Designing a Nanobody Against a Legionella Coiled-Coil Protein

The target was a coiled-coil protein from Legionella spiritensis, possibly a single domain of it. The site lay on its helices, where leucine and isoleucine side chains sit among polar and charged residues, many of them acidic.

Target sequence: MGMGDIDELKDQQNEWDQVINKTEKLKEETLKTMLRLRKEISSLSQLKKKFPESRKIDDRMIECDKLLEDSTEILNDINKKLPEFQKQKEALEPFIKKYSESTESQPDSLKP

Starting nanobody sequence: EVQLVESGGGLVQAGGSLRLSCVASGIDIDLYLMAWYRQPPGNERDWVATINSRRTRYADSVKGRFTVSRDNAKNTLYLQMNSLEPEDTATYYCWDVFTNIWGQGTLVTVSS

This is the structural model for those sequences.
């Protein structure tokens, strides 16, 4: 009921904000990485035409494909989790608002 | 900002073991796509292992001998290297794929 209860709700909201911000940053970095890997695969494909027997080009293409696959899995997980995190944060808003409105509506507003 | 600092390299006899560490700051390594690479003397940098939340992947040359793991509390990536061979002699690097940040490397020398 007191300040400890509202402080705990605000702490939970801050925790969700931190998780959401970290997850959004990870999403941006994952997308940038996937673009970089696709560009590298495209460049390697062109080099492969010039050097069709190159094991180095083949190995790097396989490596990039695996990195892209792993990045895609992380992006899919992010896209599933991020709405859930936002929903959890939003679920706290009515309780915080109700507490704030209750304290603002207390006897001070009735006295005048 | 992201920083990666490798340690644990040294001189070891063939058949021996070493554990490398990569301490990360600026990211949570359990959320990111992390990798170990190595550069043998006079050669190009080779992929060793990759880890994310779902799986680990290993180069064929190290499969069964090397194990990647993470300690989230210490924000540290590990490479456990067993049954070391002279061919494993290299500078080992930790790489954060999403930020494209590399560590400074740690030298492993395996003597016959």
């Amino acid at each position: 009921m007191g300040m400890g209860d509202i402080d705990e709700l605000k702490d939970q909201q801050n925790e969700w904000d931190q998780v959401i911000n970290k997850t959004e940053k990870l999403k941006e970095e994952t997308l940038k990485t996937m673009l970089r890997l696709r560009k590298e695969i495209s460049s390697l494909s062109q080099l492969k035409k010039k050097f069709p027997e190159s094991r180095k080009i083949d190995d790097r293409m396989i490596e990039c494909d695996k990195l892209l696959e792993d990045s895609t899995e992380i992006l899919n997980d992010i896209n599933k989790k991020l709405p859930e995190f936002q929903k959890q944060k939003e679920a706290l808003e009515p309780f915080i608002k109700k507490y704030s409105e209750s304290t603002e509506s207390q006897p001070d507003s009735l006295k005048p | 900002e992201v920083q990666l600092v490798e340690s644990g390299g040294g001189l070891v006899q063939a058949g021996g073991s070493l554990r490398l560490s990569c301490v990360a700051s600026g990211i949570d390594i359990d959320l990111y796509l992390m990798a170990w690479y190595r550069q043998p003397p006079g050669n190009e940098r080779d992929w060793v292992a990759t880890i994310n939340s779902r799986r680990t992947r290993y180069a064929d040359s190290v499969k069964g001998r090397f194990t990647v793991s993470r300690d989230n509390a210490k924000n540290t990536l590990y490479l456990q290297m067993n049954s070391l061979e002279p061919e494993d002699t290299a500078t080992y690097y930790c790489w954060d794929v999403f930020t494209n940040i590399w560590g400074q490397g740690t030298l492993v020398t395996v003597s016959s």

Residues are numbered sequentially along each chain, without an antibody numbering scheme. All structures and effects described here came from computational prediction, and none was measured. Each trial altered the best design so far, called the reference, and every substitution was in the binder.

The first trial combined R55K and R57N in CDR2. Arg55 formed salt bridges with target Asp70 and Glu73, while Arg57 lay against Lys66 and paired with Glu69 and Asp70. The modeled complex suggested that these substitutions greatly loosened binding. Lys55 kept its salt bridges, but Asn57 only grazed Asp70. The short, neutral asparagine was the likelier cause, although the two effects were not separated.

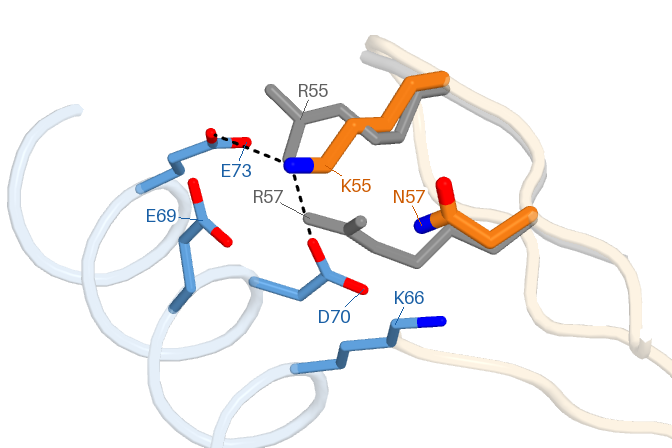
R55K and R57N beside target Lys66, Glu69, Asp70 and Glu73, with old side chains in gray, new ones in orange and target residues in blue. Here and below, any dashes link polar atoms that lie close in one sampled model; the description keeps to bonds found in a majority of the models.

The second trial made N100Y in CDR3, where asparagine rested against target Arg36. Predicted binding worsened sharply, and the starting design remained the reference. The variant could not be placed reliably on the target, so no contacts explained the loss. The large ring may have fitted this position poorly.

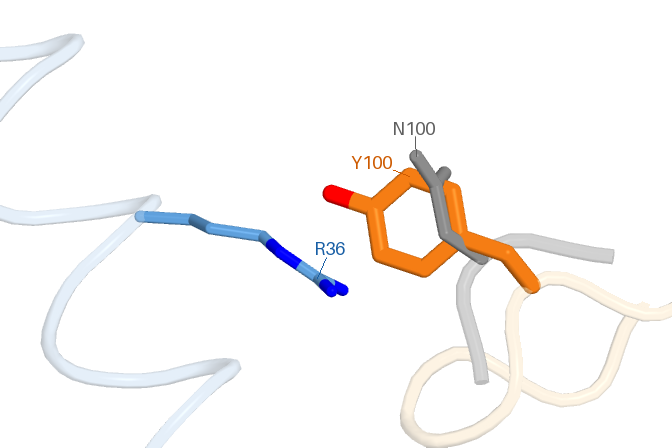
N100Y beside target Arg36.

The third trial paired S53N with R57L in CDR2. Ser53 only brushed target Asp77, whereas Arg57 bridged Glu69 and Asp70. Modeled binding trailed far behind that of the reference, and the binding geometry was uncertain. Leucine cannot pair with carboxylates, a plausible cost here, though Asn53 may have contributed.

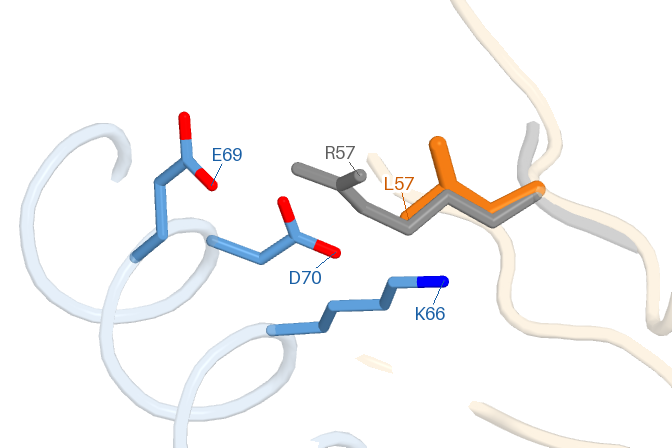
R57L overlaid on the earlier pose, with target Lys66, Glu69 and Asp70.

The fourth trial combined Y32A in CDR1 with R55P. Tyr32 touched target Leu26 and hydrogen-bonded to Glu29, and Arg55 engaged Asp70 and Glu73. The change was predicted to hurt binding severely. No dependable complex emerged. Alanine removed a ring and its hydroxyl, while proline removed a charge and restricted the backbone, and either could have been responsible.

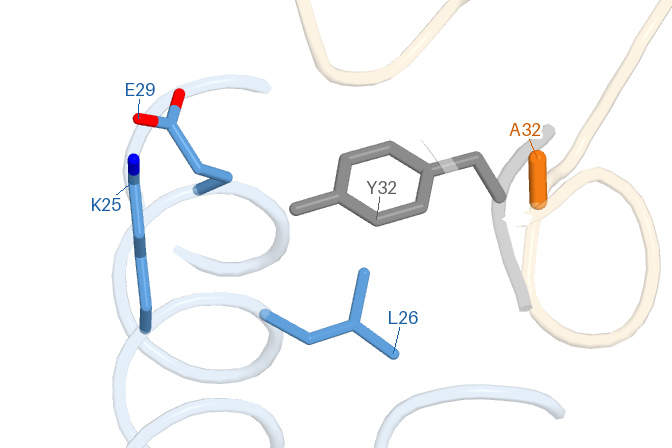
Y32A near target Lys25, Leu26 and Glu29.

The fifth trial made F98I and N100D in CDR3. Phe98 lay between the helices, touching target Leu26, Glu29, Thr30, Thr33, Ser71 and Ile74, and Asn100 met Arg36. The model suggested much looser binding but gave no trustworthy arrangement. Isoleucine branches close to the backbone and may have suited the groove poorly, or the new negative charge may have disturbed the loop.

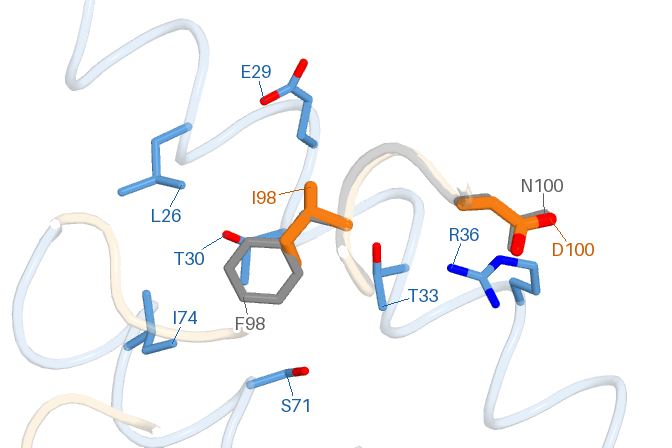
F98I and N100D overlaid on the earlier pose, with target residues including Leu26, Thr33, Arg36 and Ile74.

The sixth trial joined D28N and L33P in CDR1. Asp28 made a salt bridge with target Lys22, and Leu33 lay against Asp70. Computed binding worsened greatly, leaving the variant's position unresolved. Proline lacks a backbone amide hydrogen and could have distorted the end of the loop, but the lost charge was also a candidate.

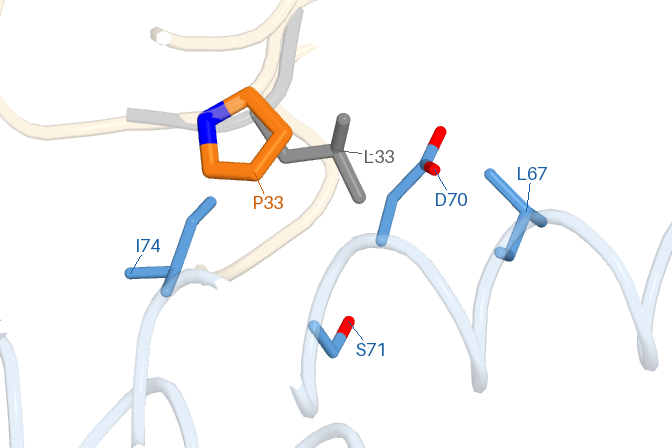
L33P overlaid on the earlier pose, with target Leu67, Asp70, Ser71 and Ile74.

The seventh trial combined F98L and T99R in CDR3. Phe98 occupied the groove between the helices, while Thr99 scarcely reached target Glu29. Predicted binding surpassed that of the reference, and both substitutions were carried forward. Leu98 retained contact with Thr30, Ser71 and Ile74 and the backbone hydrogen bond to Thr33, and Arg99 formed a salt bridge with Glu29. Binder Tyr32 released Glu29, and binder Glu44 lost its salt bridge with target Lys56. The new charge pair and a well-fitting leucine probably outweighed these losses, though neither substitution was tested alone.

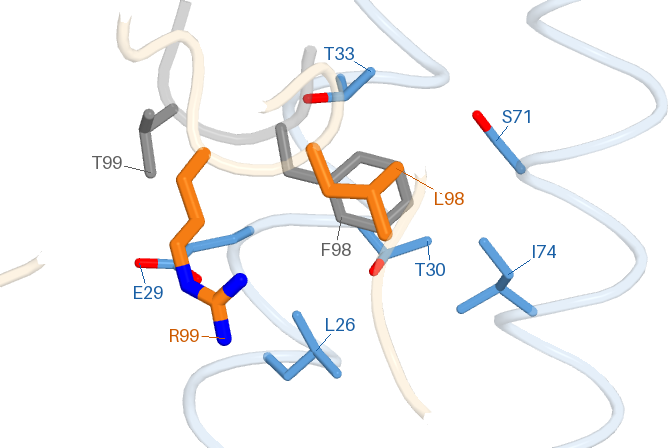
F98L and T99R among target Leu26, Glu29, Thr30, Thr33, Ser71 and Ile74.

The eighth trial made L98N and R99S, replacing the leucine in the groove and the arginine paired with target Glu29. The change hurt binding in the model. Asn98 touched Leu26 and hydrogen-bonded to Thr30 but left Ser71 and Ile74, and Ser99 hardly reached Glu29. New hydrogen bonds, including some from binder Asn52, apparently could not replace the nonpolar packing and the salt bridge.

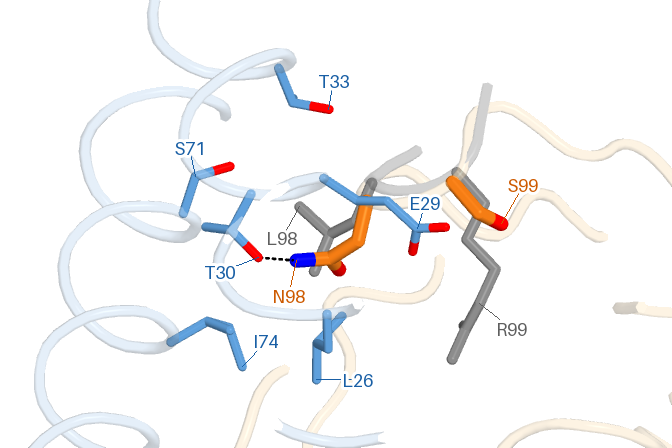
L98N and R99S among target Leu26, Glu29, Thr30, Thr33, Ser71 and Ile74.

The ninth trial made W95D at the base of CDR3, where tryptophan covered target Leu67. The modeled complex suggested looser binding. Asp95 made no persistent contact with the target. A small, charged side chain was presumably a poor substitute for a broad ring against this hydrophobic surface.

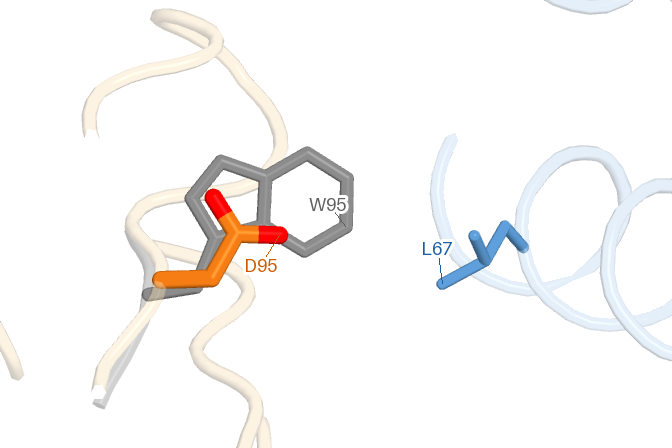
W95D beside target Leu67.

The tenth trial combined N52I and R55G in CDR2. In this reference Asn52 only skimmed target Asp70, while Arg55 paired with Asp70 and Glu73. Expected binding worsened markedly, and no reliable pose was found. The pair stripped both a polar group and a positive charge from a loop facing carboxylates, which may explain the loss.

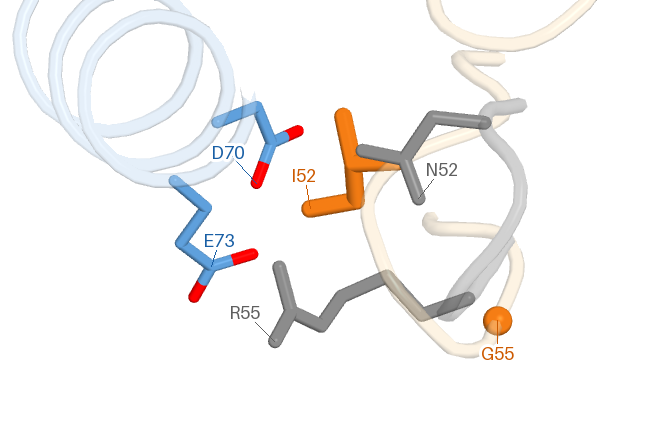
N52I and R55G overlaid on the earlier pose, with target Asp70 and Glu73.

The eleventh trial paired D30G with L33F in CDR1. Asp30 lightly touched target Lys81, and Leu33 rested on Asp70. The variant's predicted binding trailed that of the reference. Gly30 had no lasting contact, while Phe33 spread across Leu67, Asp70 and Ile74, and binder Ile29 reached Lys22 and Leu26. Broader contact thus brought no net benefit, perhaps because the ring shifted the loop or glycine made it too flexible.

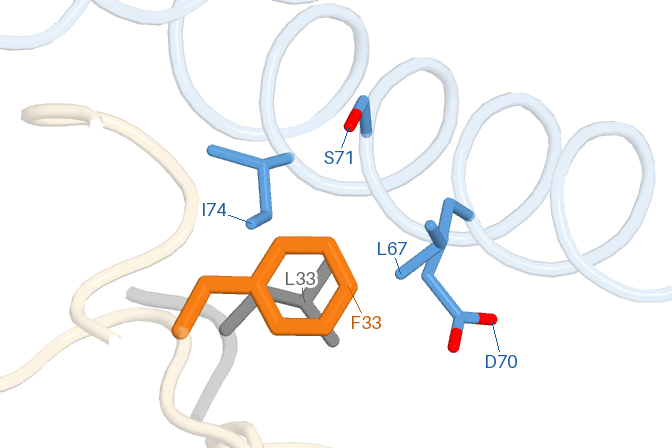
L33F beside target Leu67, Asp70, Ser71 and Ile74.

The twelfth trial made I29L in CDR1, where isoleucine had no steady contact with the target. The change was predicted to help binding, and the variant became the reference. Leu29 also stayed off the target, but binder Leu31 gained contact with target Ile78. The effect was probably indirect, with the differently branched side chain adjusting how the loop presented its neighbor.

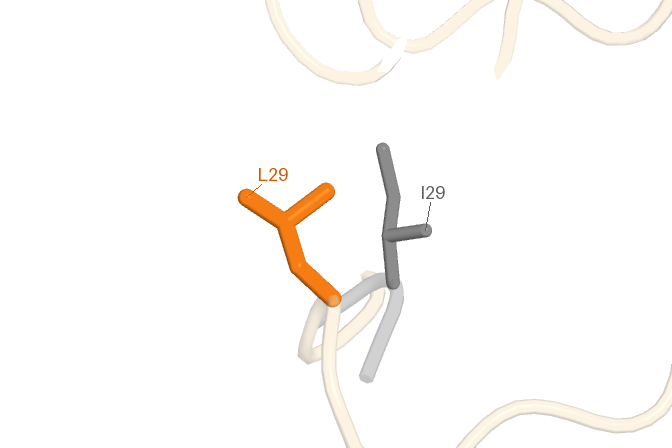
I29L, with no target residue near enough to be drawn.

The thirteenth trial made D28G in CDR1. By this stage Asp28 no longer held any consistent target contact. The model suggested that the substitution loosened binding. Gly28 just grazed target Lys22, and binder Leu31 lost Leu26 and Ile78. Binder Tyr32 took up contact with Leu26, and CDR3 contacts shifted too. Glycine may have let the loop slip from a favorable shape.

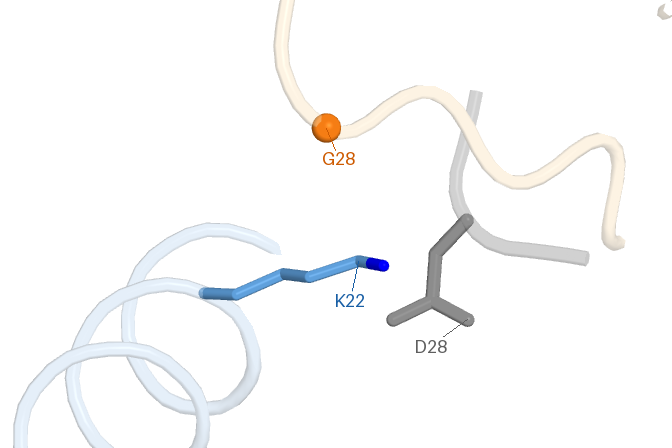
D28G near target Lys22, with the earlier binder overlaid on the new pose.

The fourteenth trial combined D30E and N100E. Asp30 now formed a salt bridge with target Lys81, and Asn100 lay against Arg36. Predicted binding worsened greatly. Glu30 kept its salt bridge and Glu100 added one with Arg36, yet binder Trp95 left Leu67 and binder Val97 lost its backbone hydrogen bond to Thr33. The new charge pair may have come at the price of displacing CDR3, although Glu30 could have shared the blame.

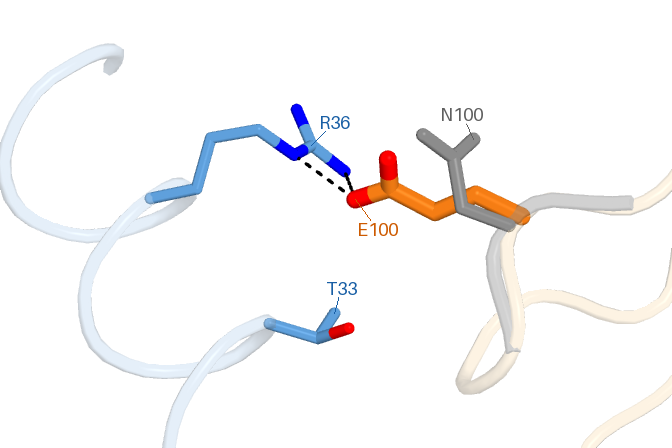
N100E beside target Thr33 and Arg36.

The fifteenth trial paired Y32F in CDR1 with R54H in CDR2. Tyr32 by then only brushed target Ile74, while Arg54 lay against Glu73 and made a salt bridge with Asp77. Computed binding surpassed that of the reference, and both substitutions were kept. Phe32 remained marginal, and His54 stayed against Glu73 while hydrogen-bonding to Asp77. Binder Asn52 gained hydrogen bonds to Glu73 and the Asp70 backbone, and binder Leu33 reached Ser71. The compact histidine may have let CDR2 settle closer, but its contribution was not isolated.

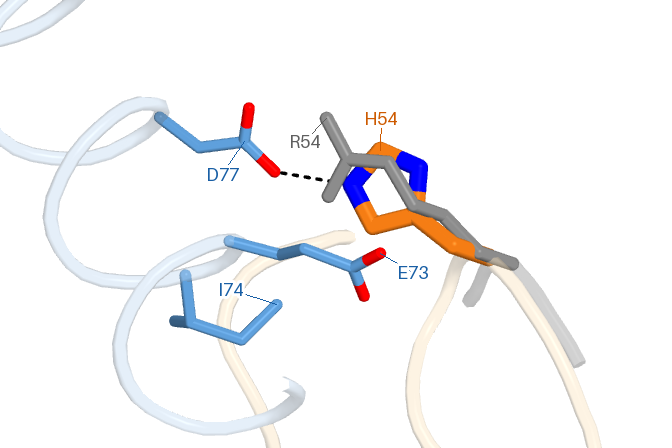
R54H beside target Glu73, Ile74 and Asp77.

The sixteenth trial made L33K and R55N. Leu33 touched target Asp70 and Ser71, and Arg55 bridged Asp70 and Glu73. The change was expected to hurt binding badly, and the modeled placement was unreliable. A lysine near Asp70 might seem complementary, but it may have been too buried there, and asparagine could not supply the charge of Arg55.

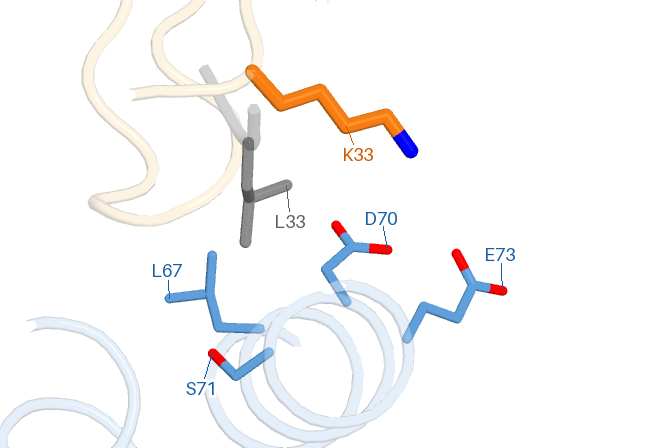
L33K beside target Leu67, Asp70, Ser71 and Glu73.

The seventeenth trial combined I27G and D30G in CDR1. Ile27 had no stable target contact, and Asp30 paired with target Lys81. The modeled complex suggested looser binding. Neither glycine held the target, and binder Leu31 lost Leu26, Ile74 and Asp77, although binder Asp28 and Phe32 picked up contacts. The missing salt bridge and a more flexible loop probably weakened the anchoring of Leu31.

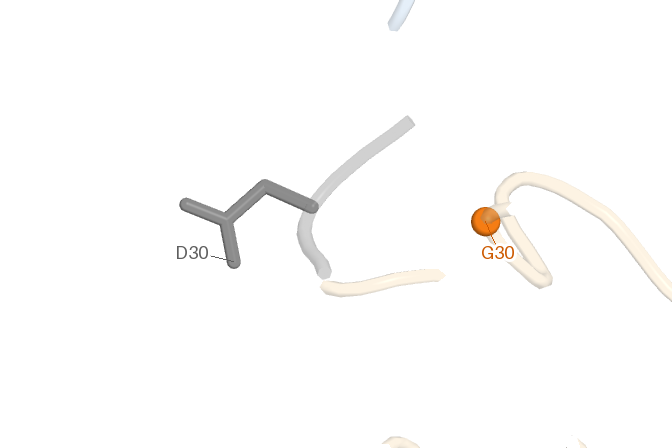
D30G, with the earlier binder overlaid on the new pose and no target residue near enough to be drawn.

The eighteenth trial made L31M in CDR1, where leucine touched target Leu26, Ile74, Asp77, Ile78 and Lys81. Predicted binding held about level, and the reference was retained. Met31 kept only Asp77 and Ile78, and the salt bridge from binder Asp30 disappeared. The contacts did not explain why this cost so little, though methionine preserved nonpolar contact with Ile78.

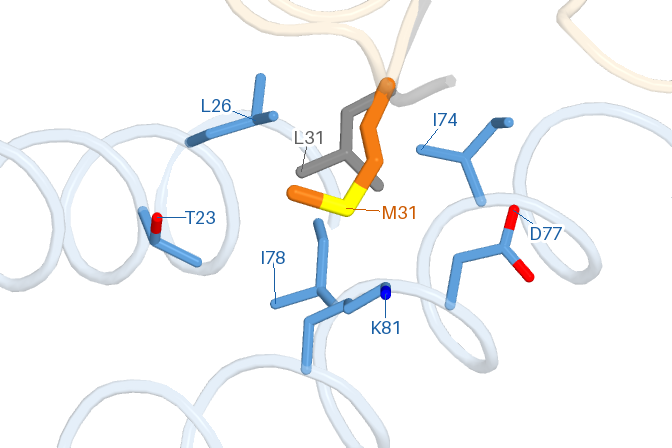
L31M among target Thr23, Leu26, Ile74, Asp77, Ile78 and Lys81.

The nineteenth trial made R57K in CDR2. Arg57 paired with target Glu69 and Asp70, despite lying close to the like charge of Lys66. Modeled binding trailed that of the reference. Lys57 kept only the Asp70 salt bridge, and binder Asp30 and Leu31 also lost contacts. Charge alone was apparently insufficient, probably because arginine's broad guanidinium group could span neighboring carboxylates.

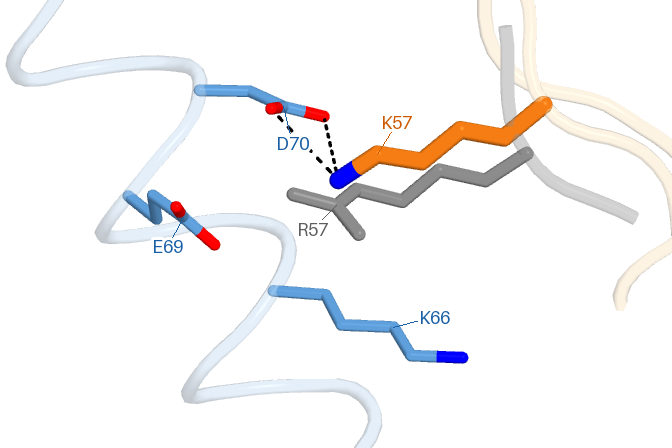
R57K beside target Lys66, Glu69 and Asp70.

The best design overall came from the fifteenth trial and carried I29L, Y32F, R54H, F98L and T99R. Its interface was modeled with confidence, and its predicted binding was far better than that of the starting design.

Final nanobody sequence: EVQLVESGGGLVQAGGSLRLSCVASGIDLDLFLMAWYRQPPGNERDWVATINSHRTRYADSVKGRFTVSRDNAKNTLYLQMNSLEPEDTATYYCWDVLRNIWGQGTLVTVSS

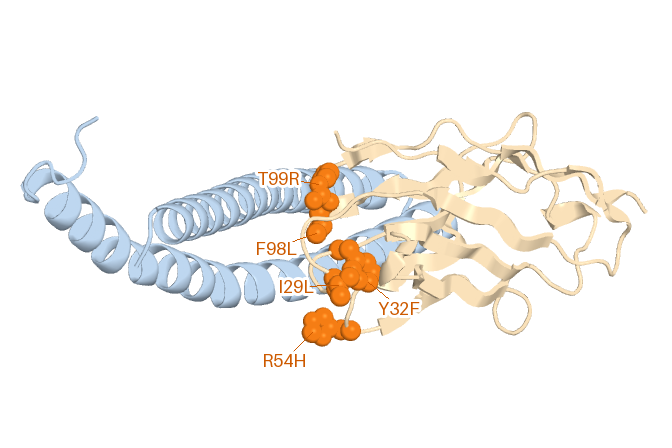
The final complex, with the target in pale blue, the binder in pale orange and the side chains that differ from the start as orange spheres.

The predictions favored a binder with nonpolar side chains along the groove between the helices and complementary charges around it. Binder Leu98 sat among target Leu26, Thr30 and Ile74, while Trp95 and Val97 covered Leu67. Binder Leu31, or about equally methionine, met Ile78 and was apparently positioned by Leu29. Binder Leu33 rested on Asp70 and Ser71, and framework Tyr37 and Trp47 met Glu63.

Among the polar contacts, the predictions favored arginine at binder position 57 for target Glu69 and Asp70. The best design also placed Arg55 against Asp70 and Glu73, Arg99 against Glu29 and Asp30 against Lys81, with Asn52 and His54 as compact hydrogen-bonding partners. Evidence for these latter positions came only from paired substitutions.

The predictions argued against aspartate at binder position 95, tyrosine at 100 and glycine in CDR1. With less certainty, they disfavored prolines in the contact loops, neutral residues at 55 and 57, asparagine at 98 and acidic residues at 100. An added contact was no sure gain when the modeled loops lost their hold elsewhere.